Q: The target is a PIN domain-containing protein from Algoriphagus, with this sequence: MVSSFFLDSDVILDFLLDRNPFNFSADEIFEKGYNRNIQIFFSSLTVANIHYLLRKQYGNDGALNKIAELLSFCQILPVTEKEIFDAIKSGFSDFEYAIQYFTAIQNSDIKGIITRNLSDYKKSKIPVFSPESFLSTFK

The starting nanobody, numbered sequentially along its chain, is: QLQLVESGGGLVQAGGSLRLSCTASGSSKSMGWFRQGPGKEREFVAVIDLINGKLYYVDSVKGRFTISRDNAKNTLYLQMNSLKSEDTAVYYCAARVPILRLYYVYWGKGTRVTVSS

A: All structures and outcomes here are computed predictions, and none has been checked by experiment.

Q: How does the binder variant R96→H compare with the starting design in affinity?

A: It is predicted to fall far short. Binder R96 forms salt bridges with target D18 and D27 and rests against N23 and F24. With histidine, the binder has no reliable placement on the target. A shorter, mostly neutral side chain probably cannot serve both carboxylates. R96 stays.

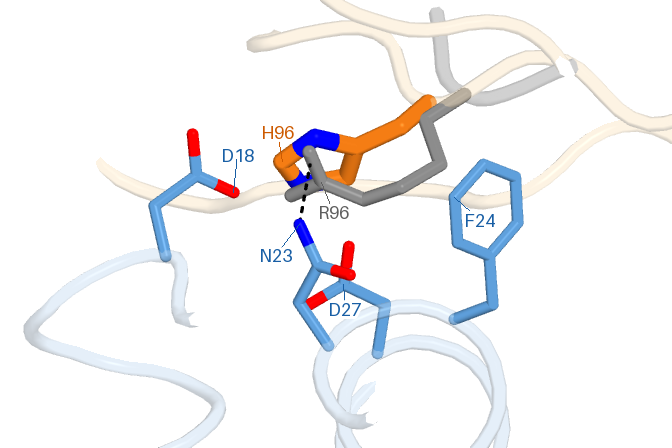
Binder R96→H beside target D18, N23, F24 and D27, with the old side chain gray, the new one orange and target residues blue. The close-ups each come from a single predicted structure, whose polar contacts are dashed; some don't hold up in repeat predictions, and the text doesn't count them.

Q: What is the expected effect of Y103→V with Y104→R?

A: They are expected to enhance binding greatly, and both carry forward as the best design so far. Binder R104 keeps the tyrosine's contact with target E31 and adds a salt bridge, while V103 still sits against target D27. Binder L102 trades target F15 for E31. The new charge pair is a plausible cause, though the two replacements are not separated.

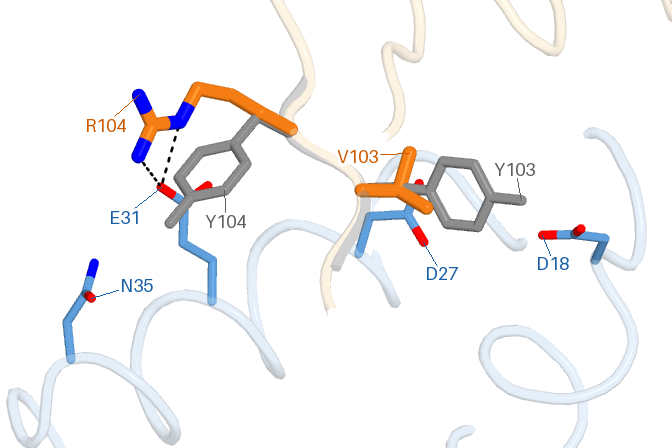
Binder Y103→V and Y104→R with target D18, D27, E31 and N35.

Q: Does the variant with V103→T and R104→K bind more or less avidly than the best design so far?

A: Less avidly, by prediction, so neither is kept. Binder T103 still meets target D27. Binder K104 retains the salt bridge to target E31 but loses the packing, while binder W107 gains packing against target E28. Arginine's broad, flat end may offer more than charge, or threonine may be too polar here.

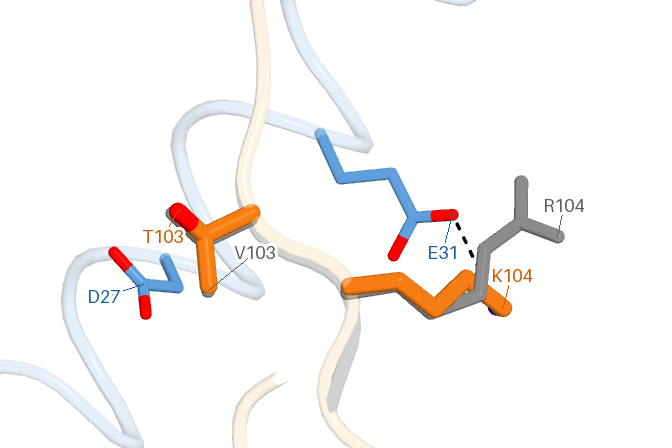
Binder V103→T and R104→K with target D27 and E31.

Q: How does K29→F compare with the best design so far?

A: Its predicted affinity is far lower, so K29 stays. This binder lysine pairs with target D18, and with phenylalanine no dependable complex emerges. An uncharged ring cannot replace a salt bridge, which likely accounts for the loss.

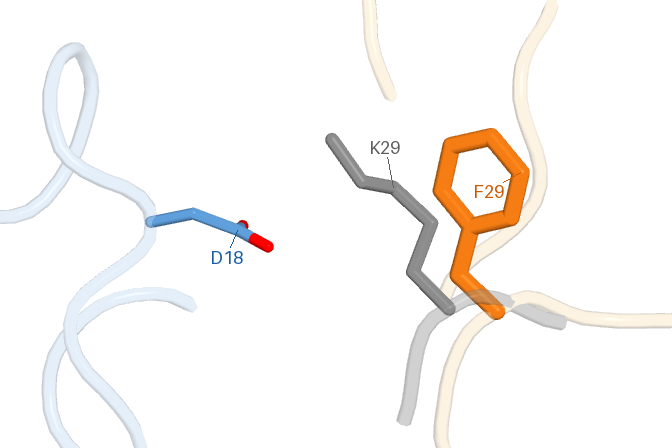
Binder K29→F with target D18.

Q: What should R96→K with L102→D do to binding?

A: They are expected to diminish it sharply and are dropped. Binder K96 still bridges target D18 and D27, but no longer touches N23. Binder D102 loses leucine's hold on target E31 and Y34, perhaps repelled by the glutamate. Other contacts shift in both directions: binder V103 reaches target F15, for example, while binder V105 leaves target E28.

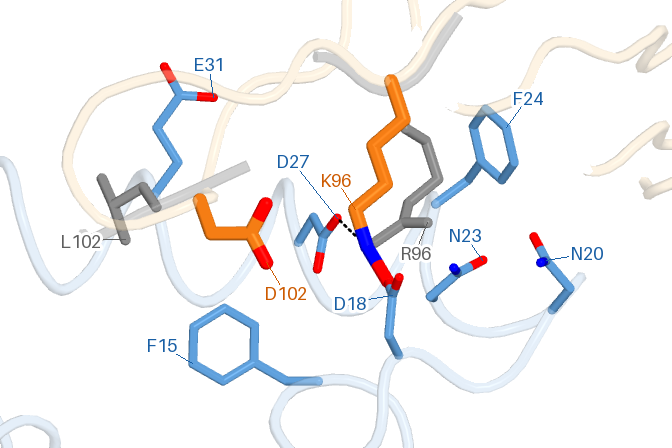
Binder R96→K and L102→D with target residues including D18, F24, D27 and E31.

Q: Is binding more or less avid with G32→V and V103→N?

A: Much less avid in the prediction, so neither carries forward. Binder G32 only grazes target F24, whereas valine presses against it, and binder N103 adds a hydrogen bond to target D27. Binder L102 regains target F15, but binder S30 loses its hydrogen bond to target N20. These contacts do not clearly explain so large a drop, although crowding at position 32 is possible.

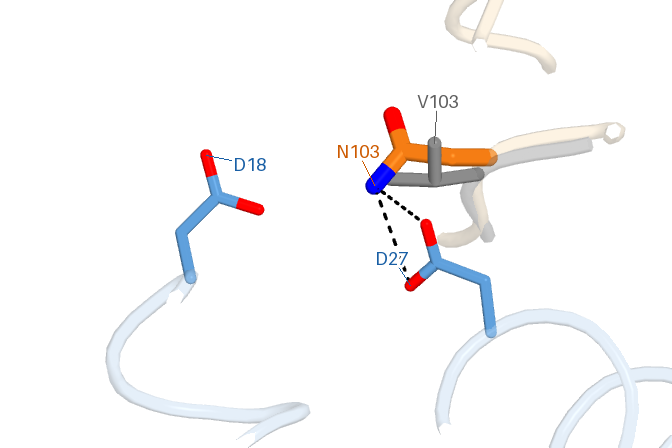
Binder V103→N with target D18 and D27.

Q: How does D49→R with R104→T measure up to the best design so far?

A: It falls far short in computed affinity and is set aside. Binder D49 hydrogen-bonds to target N20, while arginine there only brushes D18 and N20. Binder T104 touches and hydrogen-bonds to target E31, but the salt bridge is gone. Either lost interaction could matter.

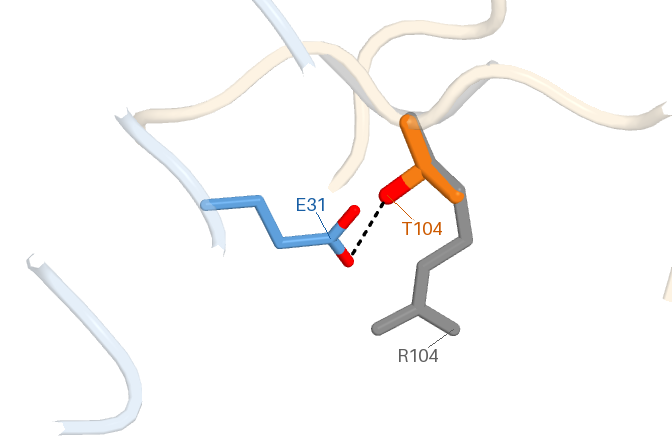
Binder R104→T with target E31.

Q: What effect is expected from G32→F with R104→Y?

A: Binding is expected to weaken greatly, and both are dropped. No trustworthy arrangement is found, so the new contacts are unknown. Tyrosine cannot keep binder R104's salt bridge to target E31, and a ring replacing binder G32 may collide with nearby target F24.

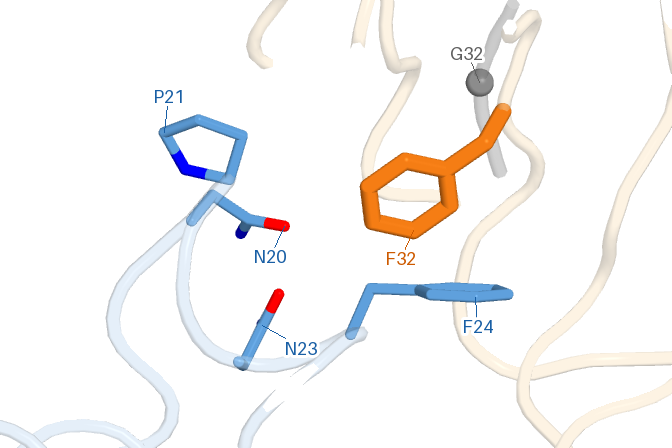
Binder G32→F with target N20, P21, N23 and F24.

Q: Does the variant with D49→H and V103→K bind more or less avidly?

A: Far less avidly, as modelled, and it is not kept. Binder D49's hydrogen bond to target N20 and binder V103's packing on target D27 give way to an uncertain placement. Lysine might seem suited to a neighbouring aspartate, but its effect cannot be separated from the histidine's.

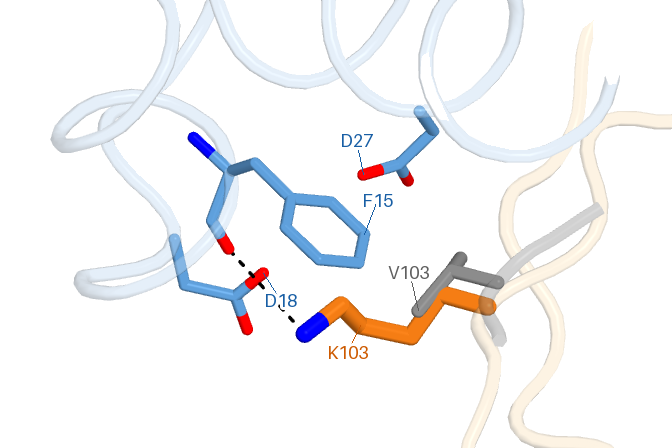
Binder V103→K with target F15, D18 and D27.

Q: How does M31→V compare in affinity?

A: It is predicted to match the best design so far closely, and M31 stays. Either side chain at this binder position only skims target F24, so it probably contributes little directly.

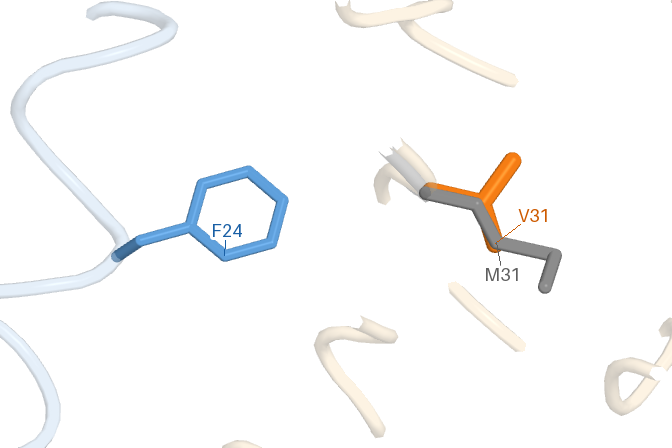
Binder M31→V with target F24.

Q: What is the expected effect of R96→T with L102→H?

A: They are expected to diminish binding greatly, so neither is adopted. Binder T96 keeps contact with target F24 but loses N23 and the salt bridges to D18 and D27. Binder H102 lies against target E31 and Y34, as leucine does. That suggests the missing charge at 96 matters most, without ruling out a cost from histidine.

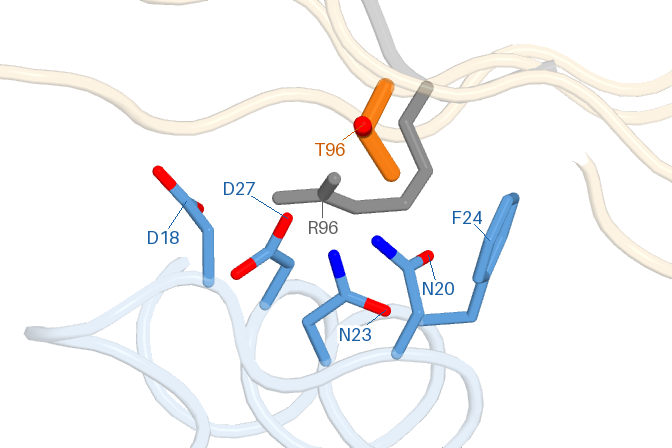
Binder R96→T with target D18, N20, N23, F24 and D27.

Q: Do S30→F and L102→R make binding more or less avid?

A: Much less avid, by prediction, and both are discarded. Binder S30 hydrogen-bonds to target N20, and binder L102 rests on target E31 and Y34, but the variant has no convincing fit. Phenylalanine lacks serine's hydroxyl and needs more room, while arginine puts charge where a nonpolar group sits. Either could be responsible.

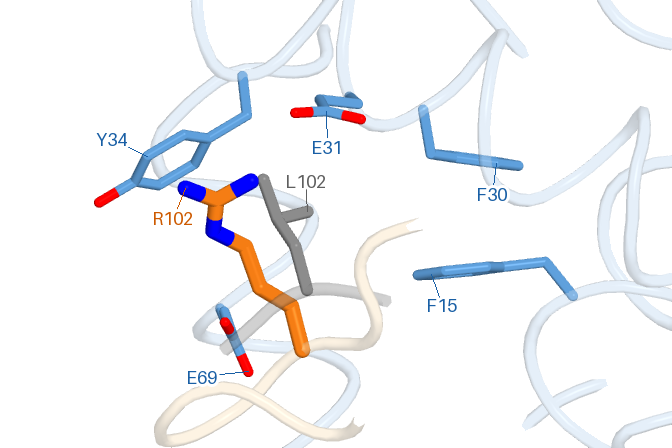
Binder L102→R with target F15, F30, E31, Y34 and E69.

Q: How does R101→L with L102→F compare with the best design so far?

A: It falls short in predicted affinity and is not retained. Binder R101 only grazes target F15 in the best design so far, and leucine likewise just reaches target E69. Binder F102 keeps target Y34 but loses E31, while binder W107 gains packing on target E28. The rigid ring may fit position 102 less well, with little compensation from 101.

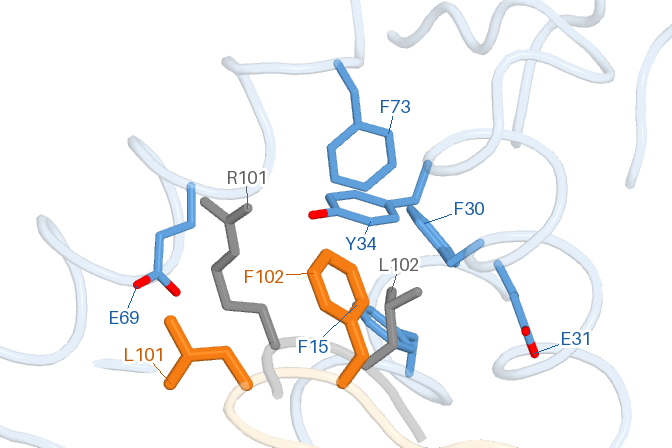
Binder R101→L and L102→F with target F15, F30, E31, Y34, E69 and F73.

Q: What should R101→F do to binding?

A: It is expected to enhance binding and joins the best design so far. Where arginine hardly meets target F15, binder F101 nestles against target F15, E69, L70 and F73. This single replacement earns the credit. Its broad ring probably fills a largely hydrophobic patch that neither arginine nor leucine covers well.

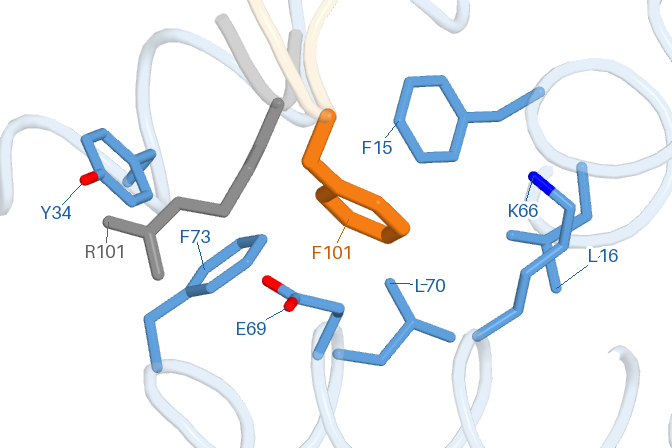
Binder R101→F with target F15, L16, Y34, K66, E69, L70 and F73.

Q: Does the variant with S30→L and L102→D bind more or less avidly?

A: Far less avidly in the prediction, so both are dropped. No reliable complex is obtained. Leucine cannot supply binder S30's hydroxyl near target N20, and aspartate would replace binder L102's packing on target E31 and Y34 with a like charge near the glutamate. Both are plausible costs.

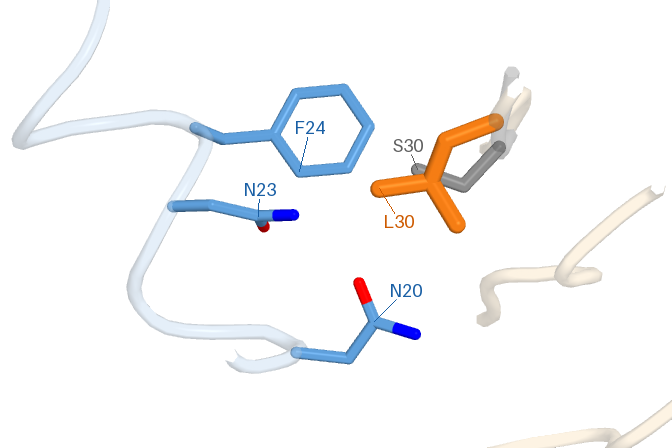
Binder S30→L with target N20, N23 and F24.

Q: How does K54→G with L100→G compare in affinity?

A: It is predicted to outperform the best design so far, and both replacements carry forward. Neither binder position makes a consistent target contact before or after, so contacts do not explain the gain. Glycine allows unusual backbone angles and might let the loops settle more comfortably.

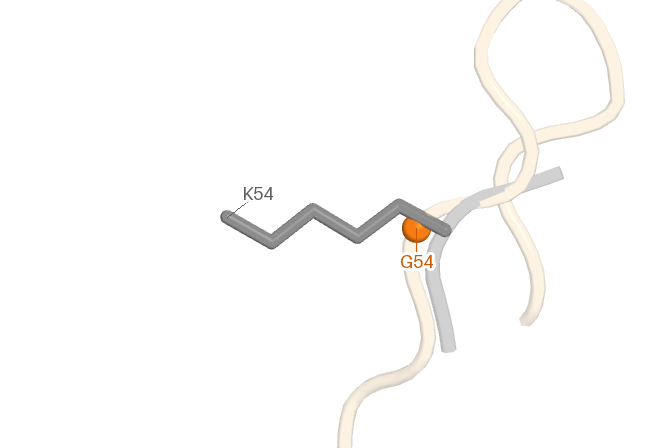
Binder K54→G, with no target residue close enough to be drawn.

Q: What is the expected effect of L55→K?

A: Essentially no effect on binding is expected, and L55 stays. Neither leucine nor lysine at this binder position steadily touches the target, so the added charge apparently finds no partner.

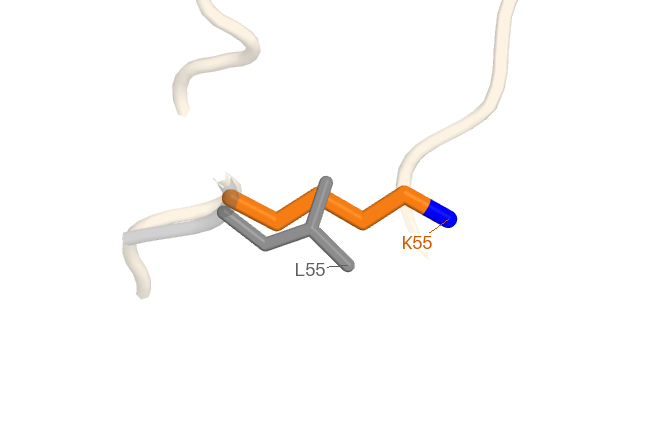
Binder L55→K, with no target residue near enough to appear.

Q: Is binding more or less avid with R96→K and R104→D?

A: Much less avid, as computed, and neither is kept. Binder K96 preserves arginine's salt bridges and packing, but binder D104 puts a negative charge beside target E31, where there was a salt bridge. Binder S30, L102 and V105 also lose contacts with target N20, E31 and D27, respectively, despite some new packing elsewhere. Repulsion is the likeliest cause, although lysine may contribute.

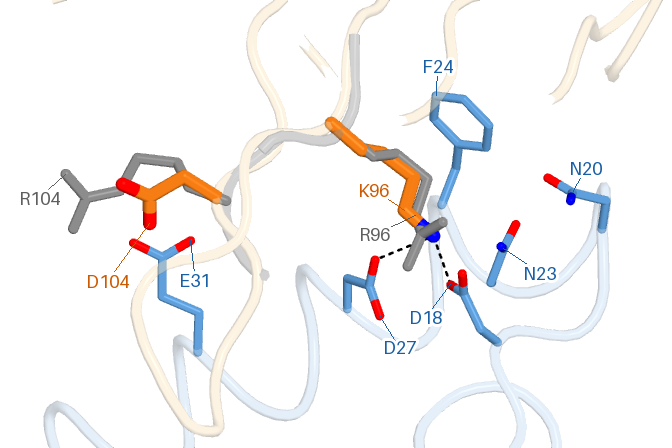
Binder R96→K and R104→D with target D18, N20, N23, F24, D27 and E31.

Q: Which design ranks highest overall?

A: The one carrying K54→G, L100→G, R101→F, Y103→V and Y104→R. It is predicted to bind far better than the start, with a confidently modelled interface. Its sequence is: QLQLVESGGGLVQAGGSLRLSCTASGSSKSMGWFRQGPGKEREFVAVIDLINGGLYYVDSVKGRFTISRDNAKNTLYLQMNSLKSEDTAVYYCAARVPIGFLVRVYWGKGTRVTVSS

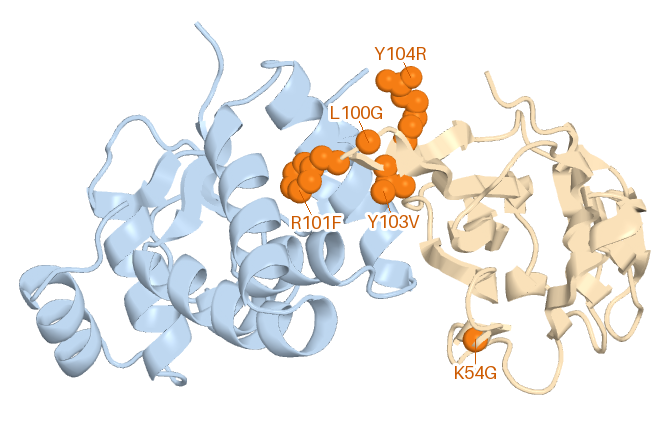
The whole final complex, with the target pale blue, the binder pale orange and side chains that differ from the start as orange spheres.

Q: What does this target want from a binder?

A: The predictions favor positive charges facing its acidic residues: binder K29 at target D18, binder R96 between target D18 and D27, and binder R104 at target E31. Arginine is the best-supported choice at 96 and 104, though lysine appears there only alongside other replacements.

They also favor nonpolar packing. An aromatic ring at binder 101 covers target F15, L16, K66, E69, L70 and F73, and leucine at 102 meets target F30, E31 and Y34. Compact binder V103 rests on target D27, while binder F34, V47, A94 and V105 surround target F24. Hydrogen bonds complete the interface, from binder S30 and D49 to target N20 and from binder W107 to target E28. Glycines at binder 54 and 100 are favored as a pair, for reasons the contacts leave open.

The predictions argue against removing the positive charge at binder 29 or 96. With less certainty, since the evidence comes from paired replacements, they also disfavor losing the positive charge at 104, placing a charge at 102, and adding bulk at 30, 32 or 49.